# Fitting a Helical Minibinder to an Acidic, Loop-Edged Groove

The target is a DUF4388 domain-containing protein from an unclassified member of the Theionarchaea. Its chosen site poses a mixed chemical problem. Greasy side chains (L25, L64, W68, L120, M123, L124, L132) lie among acids (D18, D22, E49, D61, E65, E104, D107, E127), and a long loop, from V101 to D116, exposes backbone that can hydrogen-bond. A binder must cover the grease, answer the negative charge and satisfy the loop, all with one rigid surface.

Every statement about binding here rests on computed structures, not on measurements.

Target sequence: MDFPTGALQRETEVRSLDTLLDELLRERFTGVIKYSNHQMGNLLLIDGEIKAATYGELGGDEALERIWNSLEGVLSVYSLERERAEFVLKWYTDIHGFSSVSSEILDHDISVPVPDVEDLIKMLEREGMSHLVKKPKVKPIEKKAHKTPGEILRDIHLFLASLFGDFMAENIIKSHLMKLRLTKEDVTMGDLTLLAEEICKNVFNRVMDDRRAKEESGKLKELLKQG

The first template is a 92-residue helical minibinder. Helix 1 faces the target's D18–W68 region, helix 2 follows the loop, helix 3 covers the patch from L120 to V133, and helix 4 reaches K134.

Starting binder sequence: SYLLRLAGYKLKFIVNRIFNEKEKQYAKAAKKSLKENGYSKSDIALVLLVLAKQRLKELEEEDEEEKEEIKELIGELFEVISVLQEIEEENN

Predicted complex (target, then binder):
């Protein structure tokens, strides 16, 4: 698949790809990088993020890796309107059947049982690596006499961030508050109960297997008991 | 954040070359378990490093070319882990 191009912005050698991508991310660039060597390659960027890659007949992560690890060749940067770039991405996935590219590892669906985290930690211990673990500090959720609804909402945010990261946690809370027609300033404990139920239903049940979704839902609901 | 994304791409390439499809399924399940229990990207990558070392030990002597490739990838993985750890400390 060949990607459409706009105006040529610049050219550089493929060895500079890391530097080029850093610059394009900072600019929130939207467009195409064409790789020229014995075969033609394409990288599609939207808001500075690589979304699609082709190299000869290869697509997705394989194509990106081939270009990224190349020692010879020219990179040509062409701007593209956001709407056209979004259309290219849709065509790439829907018609050519290539996988979207992202910086997230192992982002495919899981079809195997999820191991207990304790077994994974024991594996690190057997290899003498338990001291290298950088687990985020998770404060025990201590019971006070009472927490305000604002304090409980903050605890919910911290819990979601421990599962999905700060960006996703903020978006989950924002979208579900909007759905329930609530603001952070006006929430009551009843409102937070509804919020937690919607998060369990729309997030945990969708992105986790049934056992894990039940476990995380229970932890979320325990936060509400401190109000 | 940019450095975290760049490390993510490098980590992805290493993981995709070390593990076959069956091993990637287990690796994904391990990632999910660790992420759900509050472990960071560097911690996840550290578990993947151990899985890669176990795969290396399971390869027979006649697989020398594959063994050398995996040894090189393990070295690259360790470097990425170090970068991830530094980024995560700066963001705390």
């Amino acid at each position: 698949m060949d990607f459409p191009t706009g105006a040529l912005q610049r050219e550089t050698e493929v060895r500079s790809l890391d530097t080029l991508l850093d610059e394009l991310l900072r600019e929130r660039f939207t467009g195409v990088i064409k790789y020229s060597n014995h075969q033609m390659g394409n990288l599609l960027l939207i808001d500075g993020e690589i979304k699609a890659a082709t190299y000869g007949e290869l697509g997705g992560d394989e194509a990106l890796e081939r270009i990224w690890n190349s020692l010879e060749g020219v990179l040509s940067v062409y701007s593209l309107e956001r709407e056209r770039a979004e259309f290219v991405l849709k065509w790439y996935t829907d018609i050519h059947g290539f996988s979207s590219v992202s910086s997230e590892i192992l982002d495919h669906d899981i079809s195997v049982p999820v191991p207990d985290v304790e077994d994974l930690i024991k594996m690190l211990e057997r290899e003498g690596m338990s001291h290298l673990v950088k687990k985020p500090k998770v404060k025990p959720i201590e019971k006070k006499a009472h927490k305000t609804p604002g304090e409980i909402l903050r605890d919910i945010h911290l819990f979601l961030a421990s599962l999905f990261g700060d960006f996703m946690a903020e978006n989950i809370i924002k979208s579900h508050l909007m759905k329930l027609r609530l603001t952070k300033e006006d929430v009551t404990m009843g409102d937070l109960t509804l919020l937690a139920e919607e998060i369990c239903k729309n997030v945990f049940n969708r992105v986790m297997d049934d056992r894990r979704a039940k476990e995380e839902s229970g932890k979320l609901k325990e936060l509400l008991k401190q109000g | 954040s940019y450095l975290l994304r760049l490390a993510g791409y490098k980590l992805k390439f290493i993981v995709n070359r070390i593990f076959n499809e069956k091993e990637k399924q287990y690796a994904k399940a391990a990632k999910k378990s660790l992420k759900e229990n509050g472990y960071s990207k560097s911690d996840i990558a550290l578990v993947l490093l151990v899985l890669a070392k176990q795969r290396l030990k399971e390869l027979e002597e006649e697989d020398e070319e594959e063994k050398e490739e995996i040894k090189e990838l393990i070295g690259e993985l360790f470097e990425v882990i170090s970068v991830l750890q530094e980024i995560e400390e700066e963001n705390n």

Each variant below is compared with the template, the best design so far.

## 1. L46I+I87V

This variant pairs two conservative replacements, L46I in helix 3 and I87V in helix 4. It is predicted to improve binding and becomes the template. L46 packs against the target's L124, L132 and V133; I46 keeps the last two and loses L124. Residue 87 has no steady contact with the target before or after. Binder residues D43 and Q85 also lose their packing on K134, so the contacts don't explain the gain.

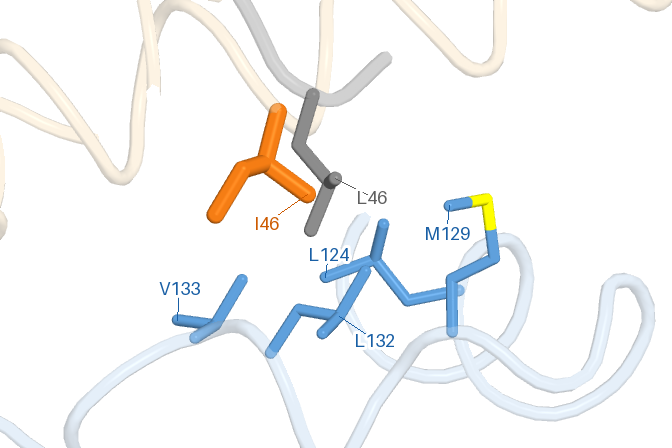
Close-up of L46I near the target's L124, M129, L132 and V133, with the old side chain gray, the new one orange and the target's residues blue. Here and below, any dashes link polar atoms that lie close in one sampled model; the text follows the consensus of the predictions, so the two can differ.

## 2. K31H+Q54K

Here K31H alters helix 2 and Q54K alters helix 3. The modelled interface deteriorates, and the template stays. K31 forms a salt bridge with the target's E104, hydrogen-bonds to the backbone of I105 and packs on I105. H31 packs on I105 and L106 but makes neither polar contact. Q54 touches M123, whereas K54 touches nothing steadily. A likely reason is the lost charge pairing at E104, though the two replacements are not separated.

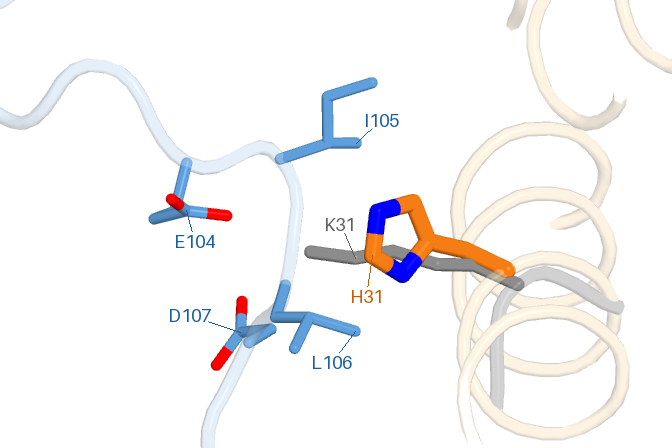
Close-up of K31H near the target's E104, I105, L106 and D107.

## 3. F13N+V47F

F13N shrinks a helix 1 side chain and makes it polar, while V47F enlarges one in helix 3. Predicted binding is impaired severely: the model no longer settles on a reliable placement, and the template stays. In the template, F13 packs on the target's L64, E65 and W68, and V47 on L124. Asparagine is probably a poor partner for L64 and W68, but the larger F47 could equally be at fault.

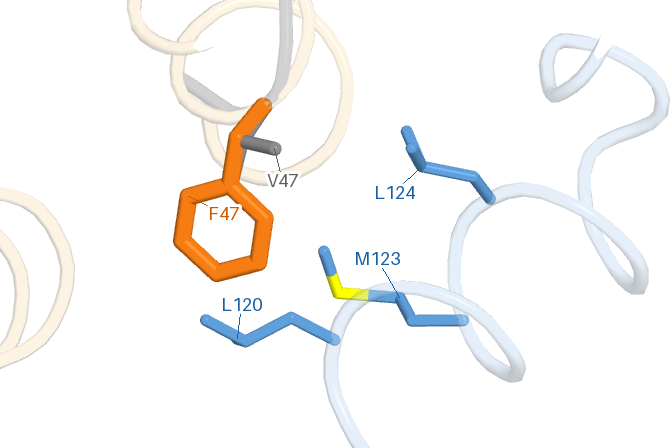
Close-up of V47F near the target's L120, M123 and L124, with the variant laid onto the earlier design's pose.

## 4. L11F+K31F

Two phenylalanines enter, L11F in helix 1 and K31F in helix 2. The modelled interface deteriorates sharply, so the template is unchanged. F11 keeps L11's packing on the target's I105. F31 packs on I105 and L106 but gives up K31's salt bridge with E104 and its hydrogen bond to the backbone of I105. Binder K28 gains a salt bridge with D107, which does not rescue the design. As with H31, the missing positive charge is a plausible cause.

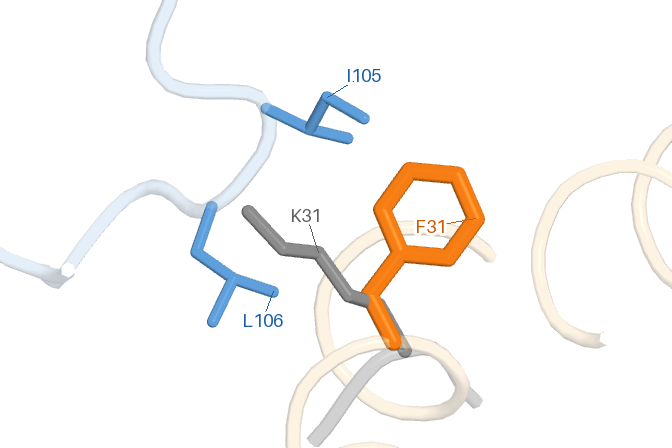
Close-up of K31F near the target's I105 and L106, with the old binder laid onto the new pose.

## 5. K10M+A30E

K10M removes a charge from helix 1, and A30E adds one to helix 2. This variant is predicted to impair binding badly, leaving no dependable pose, and it is set aside. K10 forms a salt bridge with the target's D18; A30 packs on L120. Methionine cannot pair with D18, and glutamate places a charge where a small nonpolar group met a leucine. Either could matter, and the pair cannot be split.

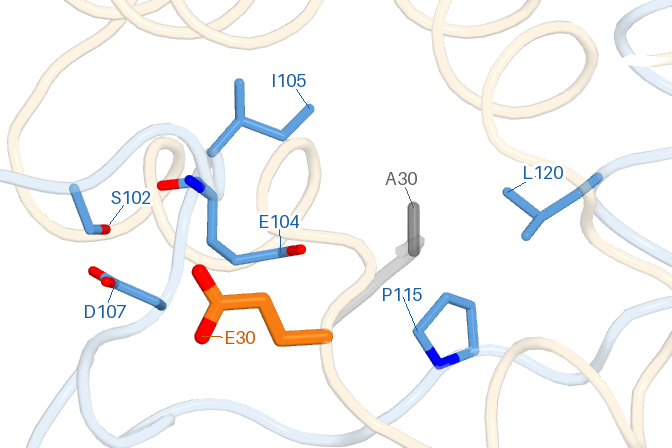
Close-up of A30E near the target's S102, E104, I105, D107, P115 and L120, with the variant laid onto the earlier design's pose.

## 6. S33W+F78M

S33W puts a very large side chain on helix 2, and F78M changes helix 4. Predicted binding falls steeply, with no trustworthy arrangement of the complex; the template remains. S33 hydrogen-bonds to the backbone of the target's P115 and V117, while F78 only grazes M129. Tryptophan's bulk probably does not fit where serine sits so close to the loop, although F78M was changed too.

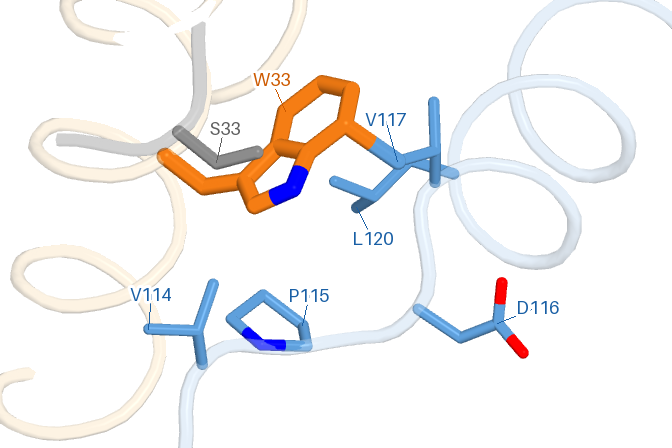
Close-up of S33W near the target's V114, P115, D116, V117 and L120.

## 7. F13I+I46L

F13I trims an aromatic side chain in helix 1, and I46L restores the starting leucine in helix 3. Binding is predicted to improve, and this variant becomes the template. I13 still packs on the target's L64, E65 and W68. L46 keeps L132 but loses V133. Elsewhere, binder Y2 gains a hydrogen bond to D22, and R5 exchanges its salt bridge with E49 for a hydrogen bond to the backbone of L25. Perhaps the smaller nonpolar side chain lets helix 1 settle differently, but I46L may contribute.

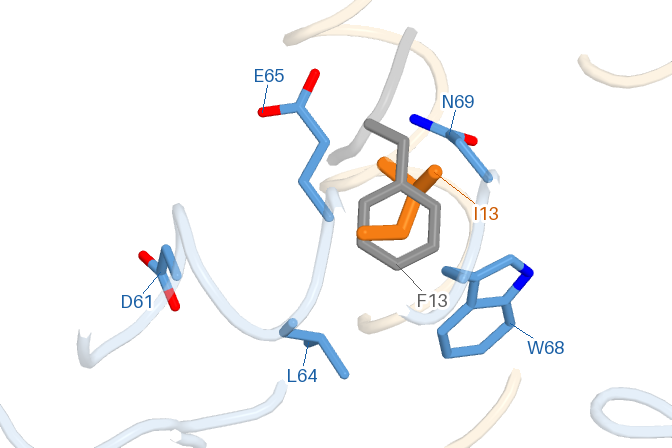
Close-up of F13I near the target's D61, L64, E65, W68 and N69.

## 8. Y2F+R17E

Both replacements fall in helix 1: Y2F removes a hydroxyl, and R17E reverses a charge. The modelled interface deteriorates greatly, with no firm pose, and the template holds. Y2 hydrogen-bonds to the target's D22 and packs on D22, L25 and R26; R17 hydrogen-bonds to N69 and packs on it. Phenylalanine cannot make the bond to D22, and glutamate adds negative charge to an already acidic neighborhood. The share of each is unknown.

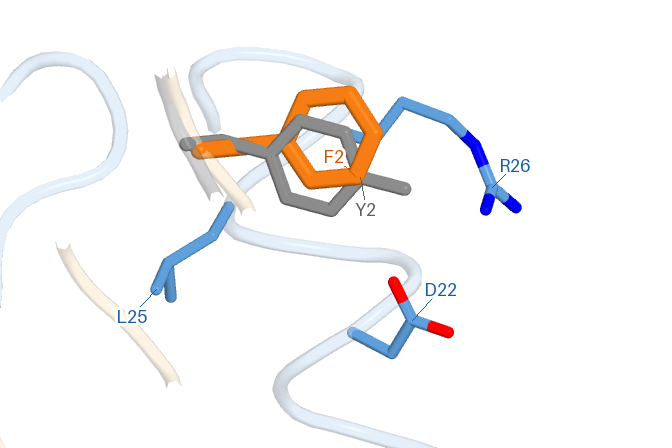
Close-up of Y2F near the target's D22, L25 and R26, with the variant laid onto the earlier design's pose.

## 9. L6H+S33F

L6H makes a helix 1 position polar, and S33F enlarges helix 2. This variant is predicted to bind far less well, its placement is uncertain, and the template stays. L6 packs on the target's D22 and L25, and S33 again hydrogen-bonds to the backbone of P115 and V117. Phenylalanine can make no such side-chain bond. S33 has now been replaced by two large aromatics with the same result, though each time alongside another edit.

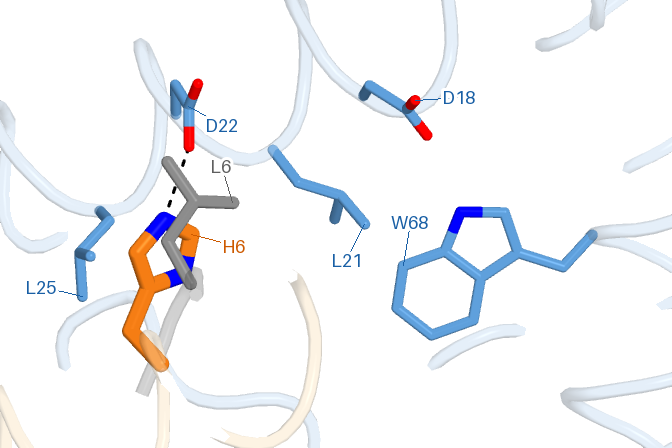
Close-up of L6H near the target's D18, L21, D22, L25 and W68.

## 10. A30L+K35R

A30L and K35R both alter helix 2. Predicted binding is strongly impaired, no pose is reliable, and the template is kept. A30 packs on the target's L120, and K35 forms a salt bridge with E104. Arginine preserves the positive charge, so leucine's extra size at position 30 is the likelier difficulty, but this variant alone cannot show it.

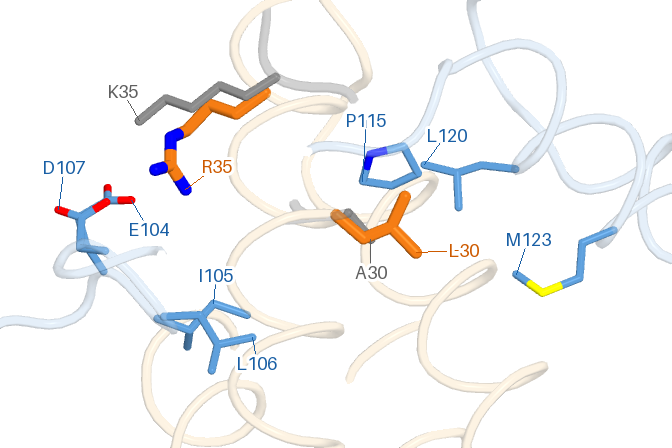
Close-up of A30L and K35R near the target's E104, I105, L106, D107, P115, L120 and M123, with the variant laid onto the earlier design's pose.

## 11. K31I+L46K

K31I takes a charge out of helix 2, while L46K brings one into helix 3. The modelled interface deteriorates, and the template does not change. K31 now bridges both E104 and D107 of the target and hydrogen-bonds to the backbone of I105; I31 retains only the packing on I105. K46 exchanges L132 for V133. Binder D43 also loses its hydrogen bond to the backbone of K134. Lost charge pairing at position 31 fits the earlier variants there, but L46K may share the blame.

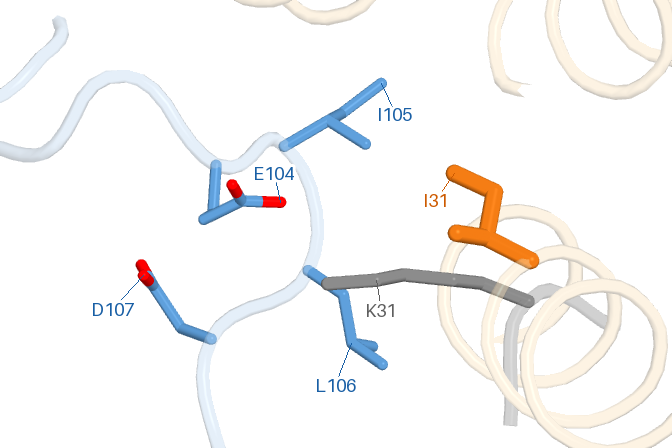
Close-up of K31I near the target's E104, I105, L106 and D107.

## 12. Y9F+R17K

Y9F and R17K are both modest changes in helix 1. Even so, binding is predicted to be far weaker, and the template stays. Y9 packs on the target's L25, I50, W68, S102 and S103 and hydrogen-bonds to the backbone of I50. F9 moves to L64, E65 and W68. R17's hydrogen bond to N69 disappears, leaving K17 in only marginal contact, and binder Y2 leaves D22 for E49 and I50. The missing hydroxyl of Y9 may loosen this end of the helix, though R17K is also present.

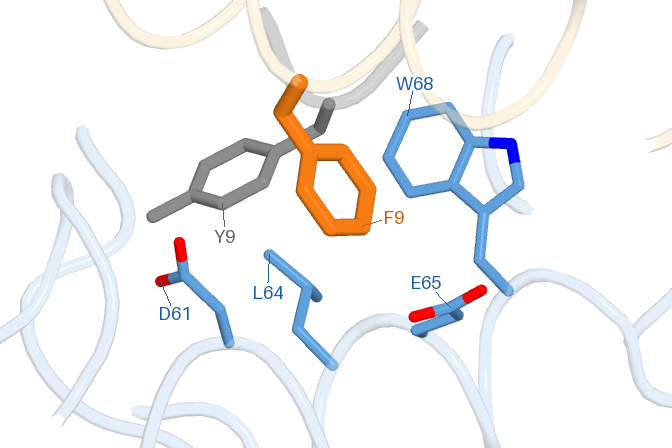
Close-up of Y9F near the target's D61, L64, E65 and W68, with the old binder laid onto the new pose.

## 13. L6I+K12R

L6I reshapes a nonpolar side chain and K12R keeps a positive charge, both in helix 1. The modelled interface is worse, and the template remains. I6 keeps D22 and L25 of the target and adds W68. R12 keeps the salt bridge with D61, gains one with D107 and still reaches the loop, but its hydrogen bond to the backbone of S102 becomes one to the S102 side chain. Y2 loses its bond to D22, and R5 its bonds to the backbone of L25 and G48. With gains and losses so mixed, the contacts offer no clear reason.

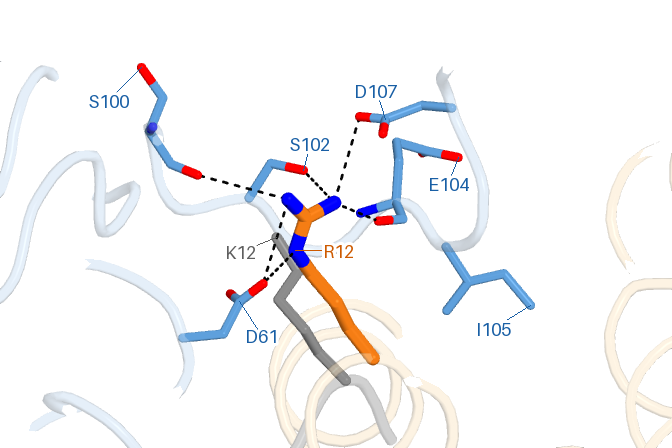
Close-up of K12R near the target's D61, S100, S102, E104, I105 and D107.

## 14. N16L+L48F

N16L makes a helix 1 position nonpolar, and L48F enlarges one in helix 3. This variant is predicted to improve binding and becomes the template. N16 has only a glancing contact with the target's E65, while L16 packs on D61 and E65. L48 grazes I105 and L106; F48 packs firmly on I105. Binder R17 also gains a salt bridge with E65. Larger nonpolar side chains probably cover more surface here, but the two contributions are not separated.

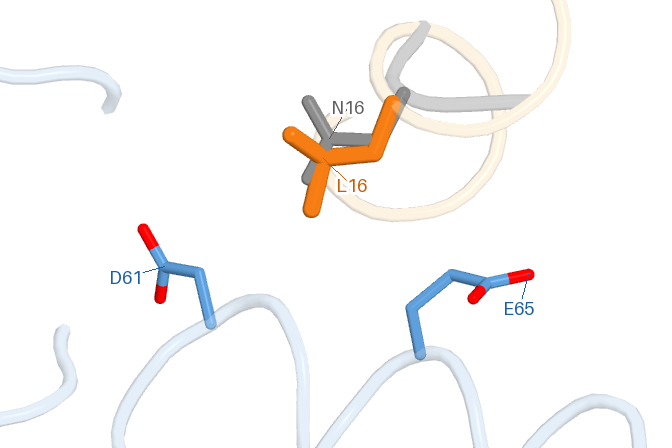
Close-up of N16L near the target's D61 and E65.

## 15. Y2R+K12I

Y2R adds a charge to helix 1, and K12I removes one. Predicted binding drops heavily, and the template stands. R2 forms a salt bridge with the target's D22 but sits close to the like-charged R26. I12 packs on D61 and S102, without K12's salt bridge to D61 or its hydrogen bonds to the backbone of S102 and E104. Losing those polar contacts is a reasonable explanation, with Y2R a possible contributor.

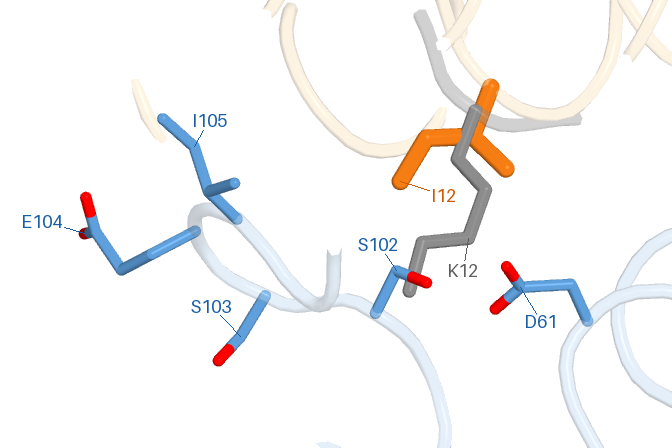
Close-up of K12I near the target's D61, S102, S103, E104 and I105.

## 16. L16N+A30L

L16N restores the earlier asparagine in helix 1, and A30L returns in helix 2. The modelled interface deteriorates severely, with no settled pose, and the template is retained. L16 packs on the target's D61 and E65, and A30 on L120. A30L has now failed to give a reliable pose beside two different partners, which strengthens the inference that leucine is too large there.

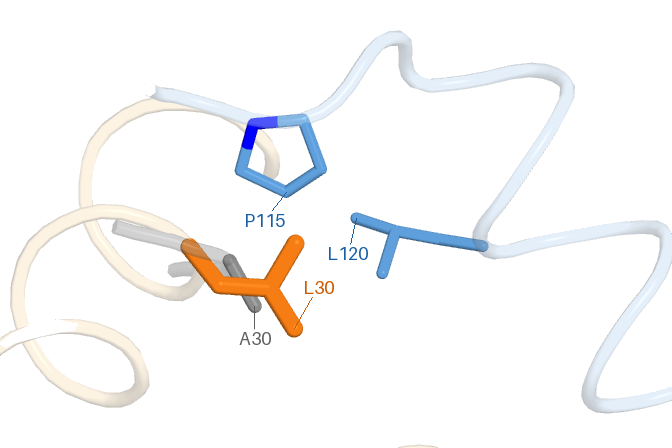
Close-up of A30L near the target's P115 and L120, with the variant laid onto the earlier design's pose.

## 17. L6N+N37M

L6N makes helix 1 more polar, and N37M makes helix 2 less so. Binding is predicted to be impaired, and the template is unchanged. L6 packs on the target's D22, L25 and W68; N6 hydrogen-bonds to D22 but packs only on L25. M37 keeps V117 and adds P140. The lost nonpolar cover at W68 probably outweighs the new bond, although N37M cannot be excluded.

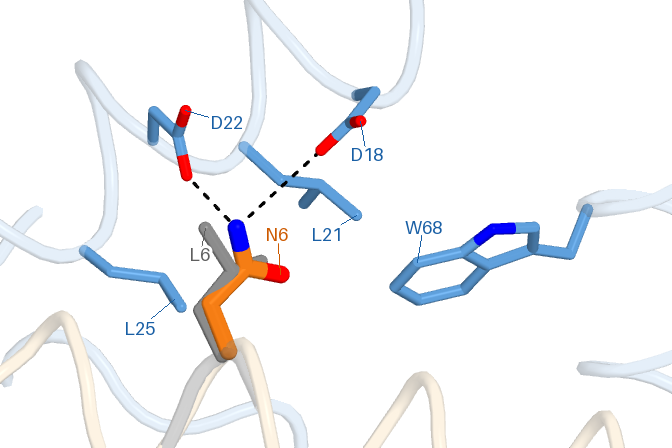
Close-up of L6N near the target's D18, L21, D22, L25 and W68.

## 18. K12L+R17I

K12L and R17I strip two positive charges from helix 1. The modelled interface suffers a large loss, and the template is kept. L12 packs only on the target's D61, losing the salt bridge there and the hydrogen bonds to the backbone of S102 and E104. I17 still packs on E65 and N69 but loses its salt bridge with E65 and its hydrogen bond to N69. Two nonpolar side chains leave the nearby acids unanswered, a likely reason for the drop.

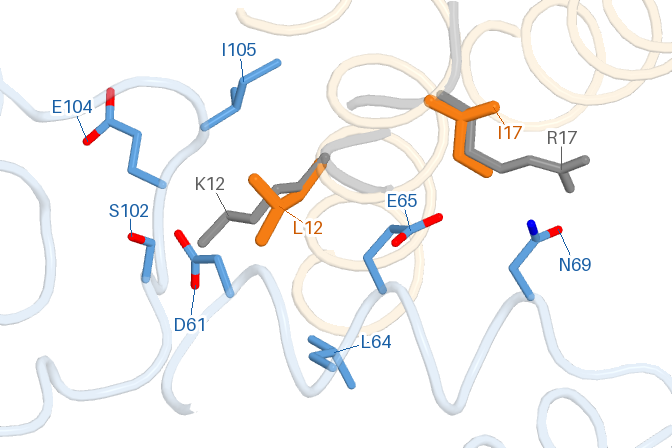
Close-up of K12L and R17I near the target's D61, L64, E65, N69, S102, E104 and I105.

## The final design

The best design is the template from variant 14. It differs from the start by F13I, N16L, L48F and I87V, with leucine back at position 46, and its predicted binding is far better than the starting design's.

Final binder sequence: SYLLRLAGYKLKIIVLRIFNEKEKQYAKAAKKSLKENGYSKSDIALVFLVLAKQRLKELEEEDEEEKEEIKELIGELFEVISVLQEVEEENN

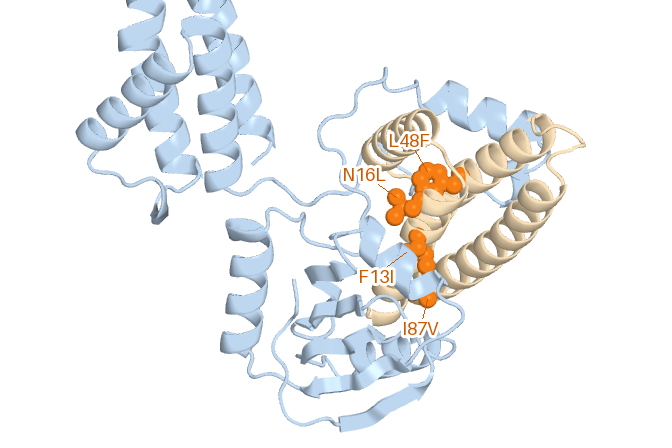
The whole final complex, with the target pale blue, the binder pale orange and the side chains that differ from the start shown as orange spheres.

## What this target wants from a binder

The predictions favor a helix 1 that mixes grease with positive charge. L6 and I13 cover the target's L25, L64 and W68, and polar replacements at either position accompany losses. At position 16, leucine appears in the improved design, and the return to asparagine comes with a large loss, though never alone. K12 answers D61 and reaches the loop backbone; both nonpolar replacements there go with large losses, and even arginine does not help. R17 serves E65 and N69, and Y2 and Y9 combine aromatic packing with hydrogen bonds. No replacement tried at these three positions improves the model.

Along helix 2, the predictions favor a long, positively charged side chain at position 31, facing E104 and D107: histidine, phenylalanine and isoleucine all accompany poorer results. Small residues suit positions 30 and 33, beside L120 and the backbone of P115 and V117. In helix 3, nonpolar side chains at 46, 47 and 48 cover L132, L124 and I105, but the choice between leucine and isoleucine at 46 remains open.

What to avoid, on this evidence, is bulk at 30 or 33, negative charge at 17, and the exchange of lysines facing acids for purely nonpolar groups. Because every variant carries two replacements, these are well-supported suspicions rather than isolated effects, and only experiments could show whether the design binds.